Researcher: The target is a GIY-YIG nuclease family protein from Streptomyces, possibly just one domain of it. Its site spans parts of helices, strands and loops, mixing hydrophobic and charged side chains. The binder is an antibody Fv.

Target: MFYSVQTAQLRKSAEYLGTETFPGYCYVVLLPDETVKIGYSNTSETLQQRMKRLKRESEKDHGPGFEVLAVLPGGCAMEAVLHHRFYKSRIMGRGERFEFSDEIQDFLAAAPRLSLDLS

Starting Fv: VH: EVQLQQSGPELVKPGASVKMSCKASGYIFFNNDIHWVKQKPGQGLEWIGYINTDDGDTKYNEKFKGKATLTSDKSSSTAYMELSSLASEDSAVYYCARLDLFSGVSYWGQGTLVTVSA VL: NIMMTQSPSSLAVSAGEKVTMSCKSSQSLVRPKSKINLLAWYQQKPGQSPKLLIYWGKYRASGVPDRFTGSGSGTDFTLTISSVQAEDLAVYYCHQSYNGHTFGGGTKLEIK

Structure prediction before any mutation:
Amino acid sequence: MFYSVQTAQLRKSAEYLGTETFPGYCYVVLLPDETVKIGYSNTSETLQQRMKRLKRESEKDHGPGFEVLAVLPGGCAMEAVLHHRFYKSRIMGRGERFEFSDEIQDFLAAAPRLSLDLS
Amino acid sequence: EVQLQQSGPELVKPGASVKMSCKASGYIFFNNDIHWVKQKPGQGLEWIGYINTDDGDTKYNEKFKGKATLTSDKSSSTAYMELSSLASEDSAVYYCARLDLFSGVSYWGQGTLVTVSA
Amino acid sequence: NIMMTQSPSSLAVSAGEKVTMSCKSSQSLVRPKSKINLLAWYQQKPGQSPKLLIYWGKYRASGVPDRFTGSGSGTDFTLTISSVQAEDLAVYYCHQSYNGHTFGGGTKLEIK
């Protein structure tokens, strides 16, 4: 999948304004096939529901191995930045999927992480 | 401020059972597994098993099947471990922990001391 | 079961010295595609709960000083403390999460 014009414009706006000015969460997850998915969610409630759904769906046919690697601030703006940043790791024809490269591993080790209240 | 608060020390007689608790507060990533770890005095760490506090799913170290039973209460965010048929070798500190090694964090309770004494 | 063997069982050094300790597993801990090692190091100071130092064999957990370095791959892993400080008095455990969970027997570090 190619980045759309709308995605490129969102990334450029996030780079100009700072990703922290955008609401929501960007998630980075490891799937059972050891590939990485980078997506977003607007609220903590929808994020929790989406993580449960992704785990269930990804493990249904491939067994255990779903892991949440990071939750970052900035919602779809952060998602757009990371999709662009990690384009070398992108899996052809799967625009939201990436190889779990050293580049992504190093980024995750250095990235600030959110704590979310479970209440 | 992720915290795991464990129940207090237990002094029990051989052959009895004991049930201890681990209450989670604050945020945890979307890994809802609570692990249990045994440490005998002056000795190393030994993994007992885990329970997922969201759906109740469990996994045990084979060594502890029949000895430890893991349960949970989702509404109170509390995990429980029951140890049965206690003997002197069960005297140890028992930790609960959240181990999120794919995101590089761990949180441990303060431990529950179990002393089995005639 | 994956067996984890640590050596030495104990050592004593002066502050400022470099320390290395070894952890060996009975089988490889490498994930086949990502090549990450499912090996962690924990520090347990006297009277305290364990604390995560290193994950995936080499990455420091948040707040861990950069004098702590994890290295190695597959079955052979090393924790290095480049300049030991007094507060590093602890037992250090390696831990595998490749299949089930297993801790090593520990390496006790004492400061002279």
């Amino acid at each position: 999948m190619f980045y759309s014009v709308q995605t490129a414009q969102l990334r450029k706006s996030a780079e100009y304004l700072g990703t922290e000015t955008f609401p929501g969460y960007c998630y980075v997850v490891l799937l059972p096939d050891e590939t990485v998915k980078i997506g977003y969610s607007n609220t903590s409630e929808t994020l929790q529901q989406r993580m449960k759904r992704l785990k269930r769906e990804s493990e249904k046919d491939h067994g255990p191995g779903f892991e949440v690697l990071a939750v970052l601030p900035g919602g779809c703006a952060m998602e757009a930045v990371l999709h662009h940043r990690f384009y070398k790791s992108r899996i052809m024809g799967r625009g939201e999927r990436f190889e779990f490269s050293d580049e992504i591993q190093d980024f995750l080790a250095a990235a600030p992480r959110l704590s979310l209240d479970l209440s | 401020e992720v915290q795991l608060q464990q129940s207090g020390p237990e002094l029990v007689k051989p052959g009895a059972s004991v049930k201890m608790s681990c209450k989670a507060s604050g945020y945890i990533f979307f890994n809802n597994d609570i692990h249990w770890v045994k440490q005998k005095p002056g000795q190393g760490l030994e993994w007992i098993g885990y329970i997922n506090t969201d759906d109740g799913d469990t996994k045990y170290n084979e060594k502890f099947k029949g000895k430890a039973t893991l349960t949970s209460d989702k509404s109170s965010s509390t995990a429980y471990m029951e140890l049965s048929s206690l003997a002197s070798e069960d005297s140890a500190v028992y930790y609960c922990a959240r181990l999120d090694l794919f995101s590089g964090v761990s949180y441990w309770g303060q431990g529950t001391l179990v002393t089995v004494s005639a | 079961n994956i067996m984890m063997t640590q050596s030495p069982s104990s050592l004593a050094v002066s502050a400022g010295e470099k320390v290395t300790m070894s952890c060996k597993s009975s089988q490889s801990l490498v994930r086949p595609k990502s090549k990450i090692n499912l090996l962690a190091w924990y520090q347990q100071k006297p009277g305290q709960s364990p604390k995560l130092l290193i994950y995936w064999g080499k990455y420091r957990a948040s707040g861990v000083p950069d004098r702590f370095t994890g290295s190695g791959s597959g079955t052979d892993f090393t924790l290095t403390i480049s300049s030991v400080q007094a507060e590093d008095l602890a037992v250090y455990y390696c831990h595998q999460s490749y299949n089930g969970h297993t801790f090593g027997g520990g390496t006790k570090l004492e400061i002279k």

How are the swaps judged?

Modeller: Structures and binding outcomes alike are computed, not measured in a lab. Each trial is compared with the template, the best design so far. Antibody residues carry HC or LC, for heavy or light chain, and are numbered sequentially along each chain. Residues without a prefix are the target's.

Researcher: HC Ile28 to Phe with LC Arg31 to Lys: good idea or bad idea for binding?

Modeller: Good idea; predicted affinity rises, and this becomes the template. In CDR-H1, HC Ile28 only grazes Leu116, whereas Phe lies against Leu118 and makes a backbone hydrogen bond with Leu116. LC Lys31, in CDR-L1, rests on Glu34 as Arg does, and LC Trp56 gains Leu69. Better hydrophobic cover may help, but the two swaps' effects can't be separated.

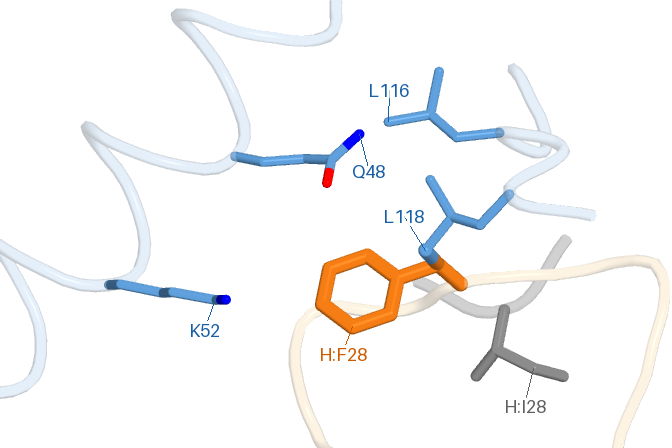
HC Ile28 to Phe near Leu116 and Leu118, with the old side chain gray, the new one orange and target residues blue. The close-ups each come from a single predicted structure, whose polar contacts are dashed; only those that persist from model to model count as bonds in the text.

Researcher: Will the target be bound less tightly after HC Gly104 to Asn and LC Tyr59 to Trp?

Modeller: Yes, far less tightly, by prediction. HC Gly104, in CDR-H3, just brushes Arg113. LC Tyr59, in CDR-L2, lies along Gln105, Asp106 and Ala109 and hydrogen-bonds to Asp106. Trp lacks its hydroxyl, which could matter, but the variant has no reliable pose to inspect.

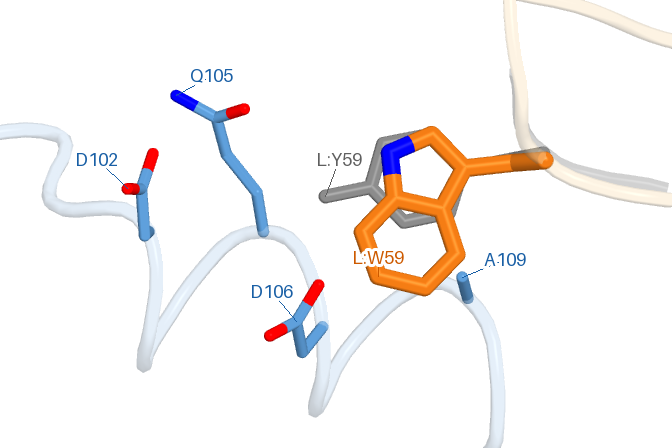
LC Tyr59 to Trp, laid onto the template's pose, near Gln105, Asp106 and Ala109.

Researcher: Is HC Phe30 to Met with LC Tyr55 to Ala better, worse or the same as the template?

Modeller: Much worse, as modelled. HC Phe30 nestles among Leu47, Gln48, Met51, Val68 and Leu116, a largely hydrophobic patch, while framework LC Tyr55 skims Leu108, Ala109 and Arg113. Losing either ring might cost packing, though the variant's placement is too uncertain to tell.

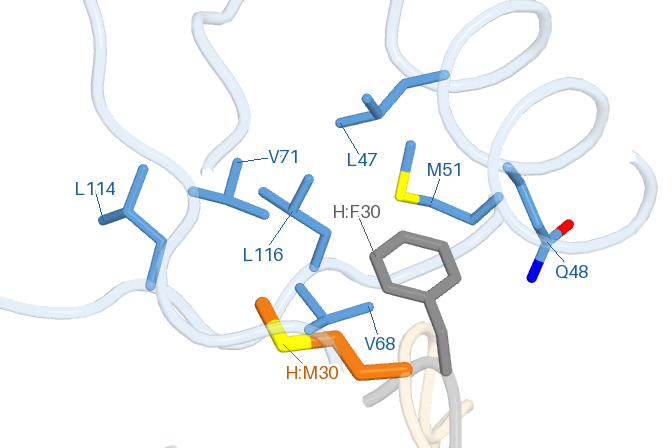
HC Phe30 to Met among Leu47, Met51, Val68 and Leu116.

Researcher: Tell me if HC Ser103 to Gly with LC Ser34 to Phe compromises binding.

Modeller: Yes, predicted binding is severely compromised. HC Ser103 hydrogen-bonds to the Val68 backbone and, through its own backbone, to Arg113. LC Ser34 bonds to Glu34 and Gln105 and touches Phe100. Both hydroxyls disappear, a plausible cause, but no trustworthy pose emerges to confirm it.

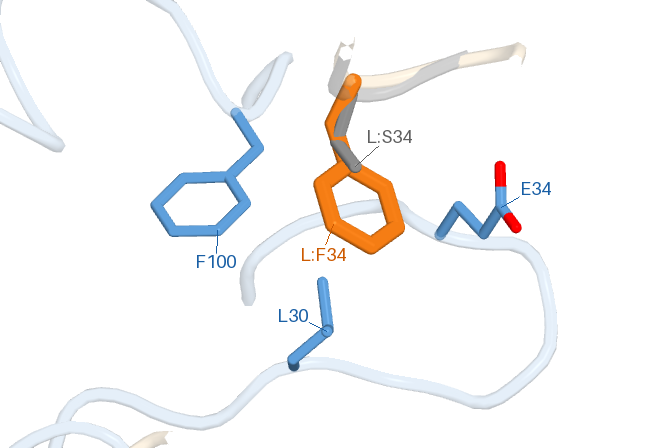
LC Ser34 to Phe near Glu34 and Phe100.

Researcher: Assess whether HC Phe30 to Tyr with HC Ser103 to Pro damages binding.

Modeller: It does; computed binding suffers. The pose moves, and HC Tyr30 keeps Met51 and Val68 but trades Leu47, Gln48 and Leu116 for Lys55 and Phe66, bonding to the Val68 backbone. HC Pro103, with no hydroxyl or backbone NH, loses both of serine's hydrogen bonds. HC Phe102 also leaves Leu30 and Glu67, so CDR-H3 seems to loosen.

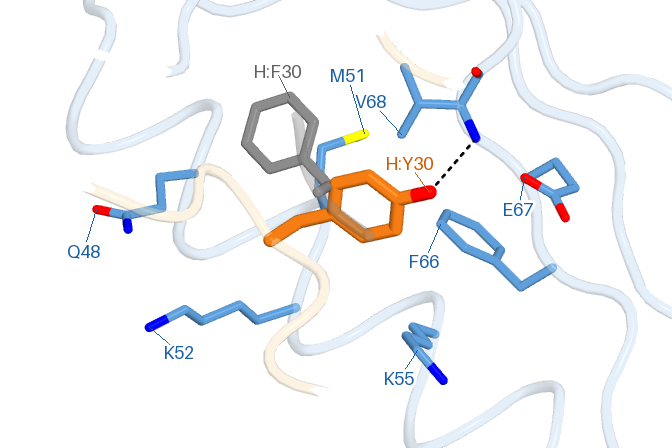
HC Phe30 to Tyr near Met51, Lys55, Phe66 and Val68.

Researcher: Are HC Asp100 to Leu and HC Phe102 to Ser a good idea or a bad one?

Modeller: A good one; expected affinity rises, and both enter the template. HC Phe102 leans on Leu30, Glu67 and Leu69; Ser instead hydrogen-bonds to Glu67 and, by its backbone, to Arg113. HC Asp100 hardly reaches Val68, and Leu makes no lasting contact. HC Ser103 loses its Val68 bond. A small donor may suit Glu67, though removing aspartate's charge could also contribute.

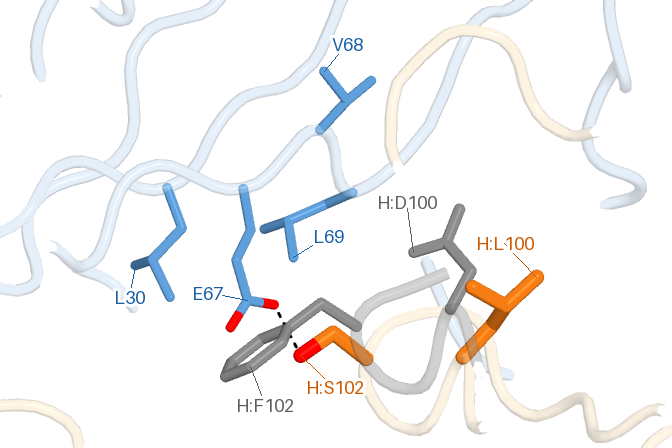
HC Phe102 to Ser and HC Asp100 to Leu, with Leu30, Glu67, Val68 and Leu69.

Researcher: Is the target held less tightly after HC Tyr27 to Lys and HC Ser102 to Arg?

Modeller: Yes, less tightly in the prediction. HC Tyr27 rests on Asp117, whereas Lys only skims Leu116 through Ser119. HC Arg102 lies against Leu30 and Glu67, with a backbone bond to Glu67, but serine's side-chain bond and the Arg113 link are gone. Neither new positive charge forms a salt bridge, despite the acids nearby.

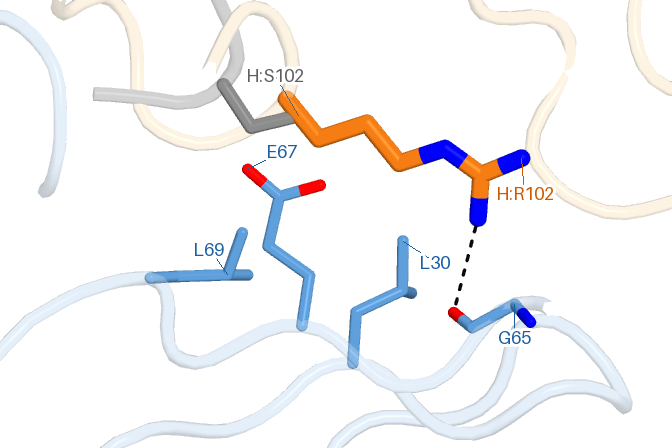
HC Ser102 to Arg near Leu30, Glu67 and Leu69.

Researcher: Better, worse or the same with HC Phe28 to Trp and HC Phe30 to Leu?

Modeller: About the same, as computed, so the template stays. HC residue 28 makes only glancing contacts with either ring. HC Leu30 keeps Met51 but exchanges Leu47, Val68 and Val71 for Lys52, Lys55 and Phe66. HC Phe29 picks up both valines, which may compensate.

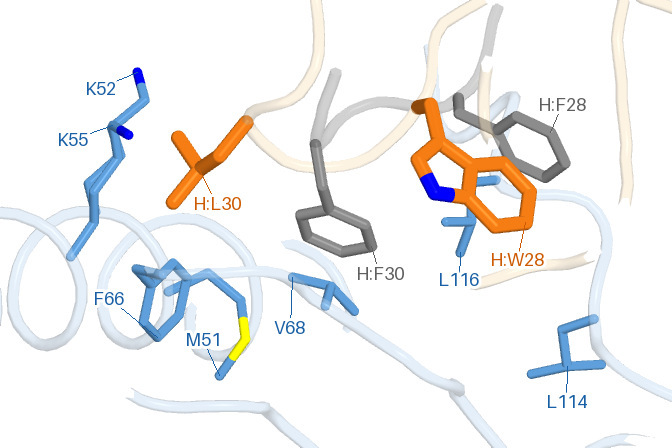
HC Phe30 to Leu and HC Phe28 to Trp, with Met51, Lys55, Phe66 and Val68.

Researcher: Do HC Tyr27 to Trp and HC Phe28 to Thr compromise binding?

Modeller: No, predicted binding is about intact, though with no gain the template stands. HC Trp27 leaves Asp117 for Gln48, Leu116 and Leu118, adding a backbone bond with Leu116. HC Thr28, like Phe here, scarcely meets the target. A ring at position 28 looks dispensable, at least beside this Trp.

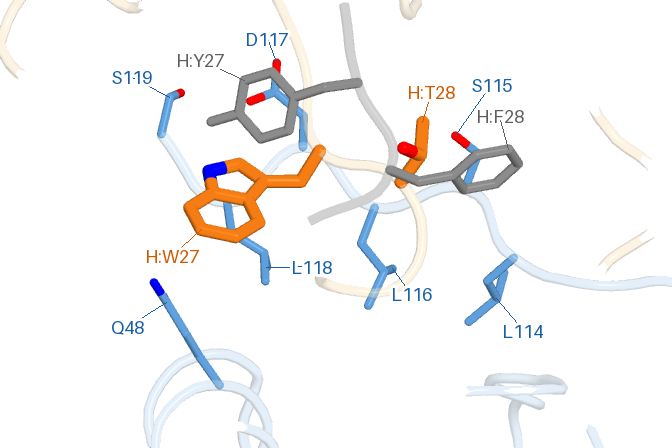
HC Tyr27 to Trp and HC Phe28 to Thr, with Gln48, Leu116, Asp117 and Leu118.

Researcher: Assess whether HC Phe30 to Leu with LC Tyr59 to Gly damages binding.

Modeller: It does; modelled binding suffers badly. HC Leu30 retains Leu47, Met51 and Val68, losing only Val71. LC Gly59 gives up all of tyrosine's helix packing and its Asp106 bond, and LC Pro32 slips off Glu34. Since HC Leu30 is tolerated in another pairing, the missing tyrosine is the likelier cause.

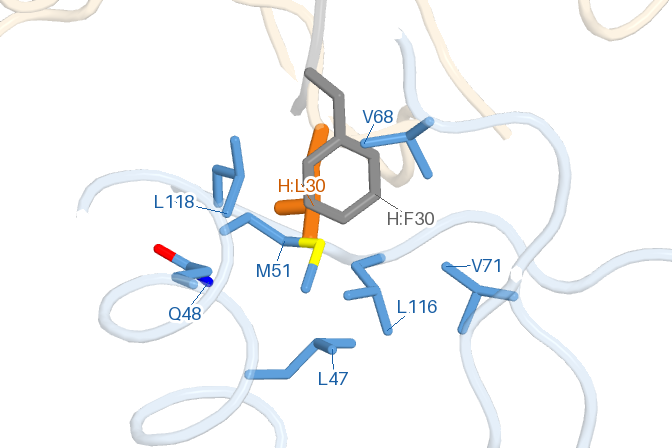
HC Phe30 to Leu among Leu47, Met51, Val68 and Val71.

Researcher: HC Phe30 to Tyr with LC Lys31 to Leu: good idea or bad?

Modeller: Bad idea; predicted binding drops. Of Leu47, Met51, Val68 and Val71, HC Tyr30 keeps only Val68, perhaps because its hydroxyl fits poorly there. LC Leu31 barely reaches Glu34, where Lys offers both packing and a complementary charge. Either change could be responsible.

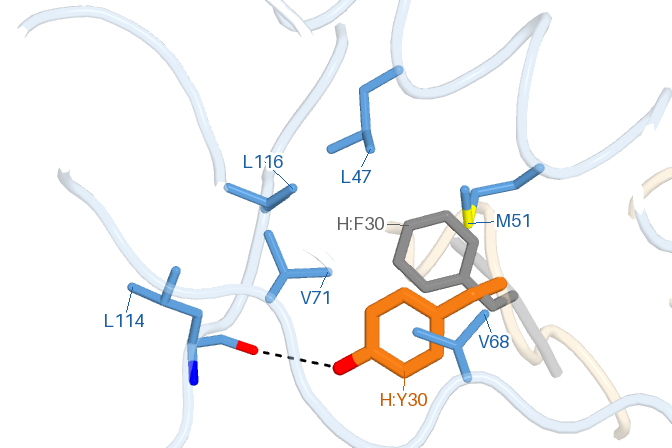
HC Phe30 to Tyr with Leu47, Met51, Val68 and Val71.

Researcher: Will the target be bound less tightly after HC Phe30 to Ile and HC Gly104 to Asp?

Modeller: Yes, less tightly, as modelled. The shorter HC Ile30 holds both valines but misses Leu47 and Met51. HC Asp104 turns glycine's faint contact with Arg113 into a salt bridge, and HC Tyr27 bonds to Gln48, yet HC Ser103 loses its backbone bond to Arg113. The gains apparently don't cover the losses.

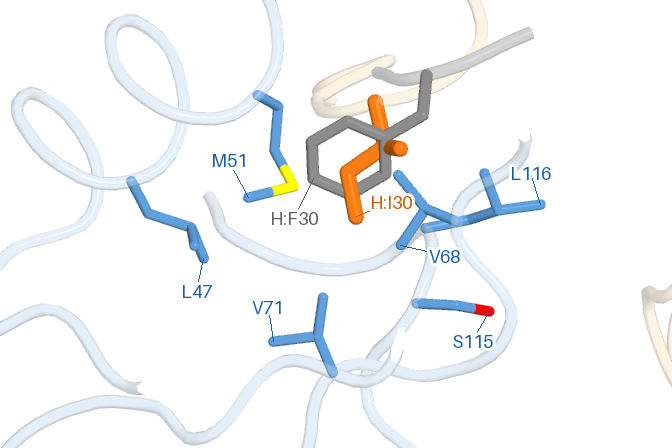
HC Phe30 to Ile with Leu47, Met51, Val68 and Val71.

Researcher: Is HC Phe29 to Ala with LC Tyr59 to Arg better, worse or the same?

Modeller: Worse, by prediction. HC Ala29 keeps Gln48 and Leu118 but loses Met51. LC Arg59 still touches Gln105 and forms a salt bridge with Asp106, but no longer covers Ala109, and LC Ser34 loses its Gln105 bond. Charge pairing may be a poor substitute for tyrosine's flat ring, though the alanine could share the blame.

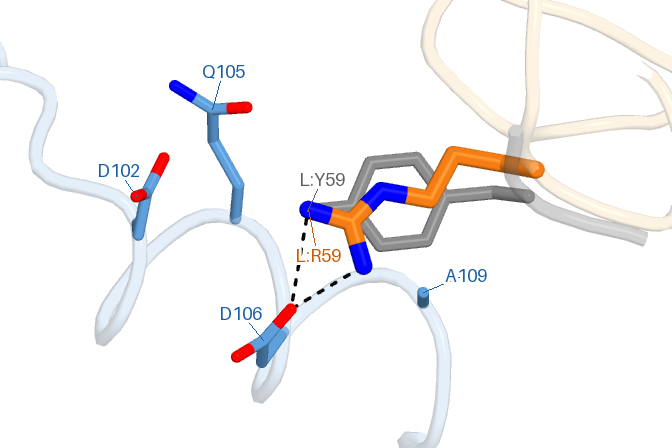
LC Tyr59 to Arg near Gln105, Asp106 and Ala109.

Researcher: Tell me if LC Lys33 to Arg with LC Tyr55 to Phe compromises binding.

Modeller: It doesn't; it strengthens predicted binding, and the template takes both swaps. The pose shifts. LC Arg33 keeps lysine's packing and backbone bond at Glu34, and adds Thr35 and a salt bridge with Glu99, plausibly thanks to its longer reach. LC Phe55 surrenders the hydrogen bond Tyr makes to Arg113 and settles against Ala109. Either or both may help.

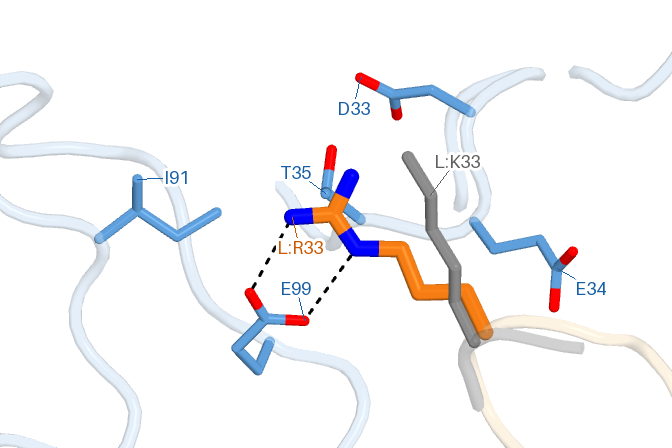
LC Lys33 to Arg near Glu34, Thr35 and Glu99.

Researcher: Do HC Asn52 to Asp and HC Gly104 to Tyr damage binding?

Modeller: They do; computed binding suffers. Neither HC residue 52, in CDR-H2, nor HC residue 104 holds a steady contact before or after, so direct contacts don't explain it. As the pose changes, HC Leu101 gains Leu69 and LC Trp56 loses Gln105. Glycine might permit a loop shape that other residues disfavor.

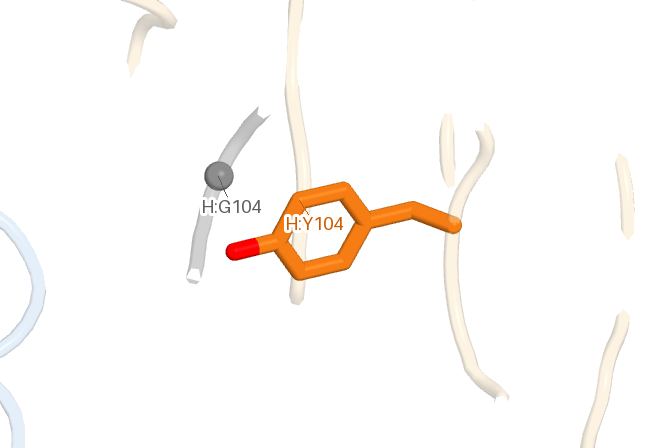
HC Gly104 to Tyr, with the old binder laid onto the new pose and no target residue close enough to draw.

Researcher: Good idea or bad idea: HC Phe30 to Tyr and LC Ser34 to Tyr?

Modeller: Bad idea; expected binding drops sharply. In an altered pose, HC Tyr30 keeps Val68 and trades Met51 for Val71. LC Tyr34 stays on Phe100 and bonds to Glu99, but serine's bonds to Glu34 and Gln105 vanish, and LC Arg33 leaves Thr35. As with Phe there, a ring may be too bulky for LC position 34.

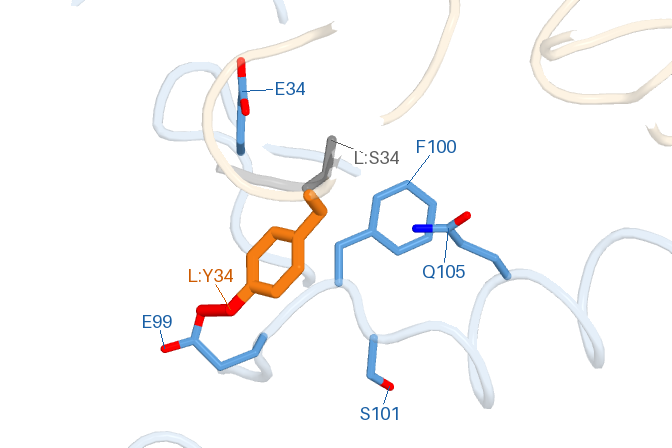
LC Ser34 to Tyr with Glu34, Glu99, Phe100 and Gln105.

Researcher: Is the target bound less tightly after HC Gly104 to Tyr and LC Phe55 to Tyr?

Modeller: Yes, less tightly in the prediction. HC Tyr104 just brushes Arg113, where Gly has no steady contact, and LC Tyr55 only grazes Ala109, on which Phe sits. The pose shifts, bringing HC Phe30 onto Leu47 and HC Leu101 onto Leu69. The contacts explain little, and neither swap is tested alone.

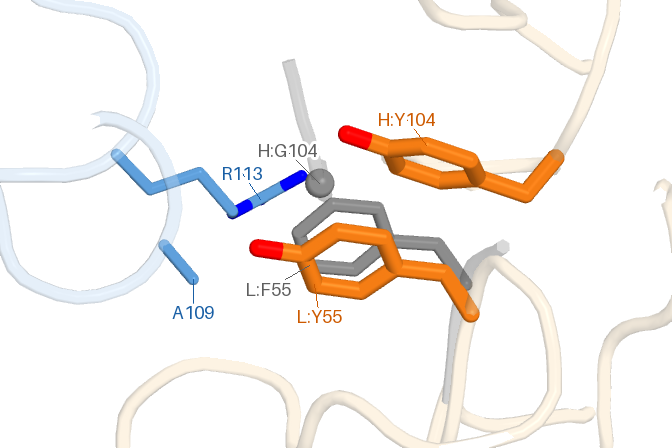
LC Phe55 to Tyr and HC Gly104 to Tyr near Ala109 and Arg113.

Researcher: Which design is best overall?

Modeller: The template carrying HC Phe28, HC Leu100, HC Ser102, LC Lys31, LC Arg33 and LC Phe55. It is predicted to bind far better than the start, with moderate confidence in its interface.

Final Fv: VH: EVQLQQSGPELVKPGASVKMSCKASGYFFFNNDIHWVKQKPGQGLEWIGYINTDDGDTKYNEKFKGKATLTSDKSSSTAYMELSSLASEDSAVYYCARLLLSSGVSYWGQGTLVTVSA VL: NIMMTQSPSSLAVSAGEKVTMSCKSSQSLVKPRSKINLLAWYQQKPGQSPKLLIFWGKYRASGVPDRFTGSGSGTDFTLTISSVQAEDLAVYYCHQSYNGHTFGGGTKLEIK

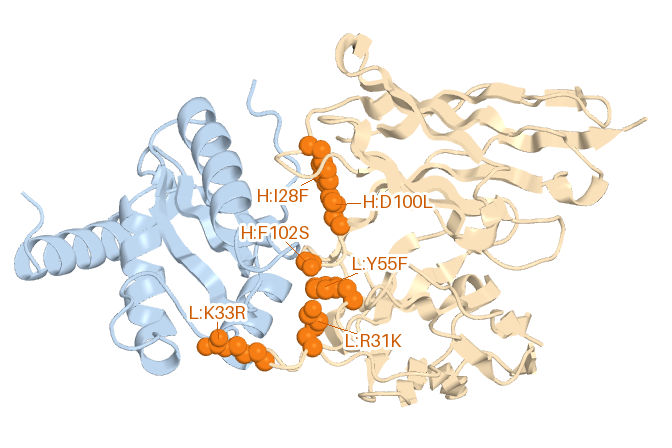
The whole final complex, with the target pale blue, the binder pale orange and side chains that differ from the start as orange spheres.

Researcher: What does this target want from a binder?

Modeller: Every swap comes paired, so these preferences are inferred. Around Glu34 and Glu99, the predictions favor positive LC Lys31 and LC Arg33, with small, hydrogen-bonding LC Ser34. Along Phe100 and the helix from Gln105 to Ala109, they favor LC Ile36 and aromatic LC Phe55, LC Trp56 and LC Tyr59, the last also bonding to Asp106. For Leu47, Met51 and Val68, they favor hydrophobic HC Phe29 and HC Phe30, while HC positions 27 and 28 allow some variety. In CDR-H3, they favor small donors, HC Ser102 for Glu67 and HC Ser103 for the Leu69 backbone, followed by HC Gly104.

They disfavor rings at LC position 34, Tyr at HC position 30, and replacing LC Tyr59 or HC Gly104. They also argue against accepting a salt bridge at the cost of existing packing or hydrogen bonds.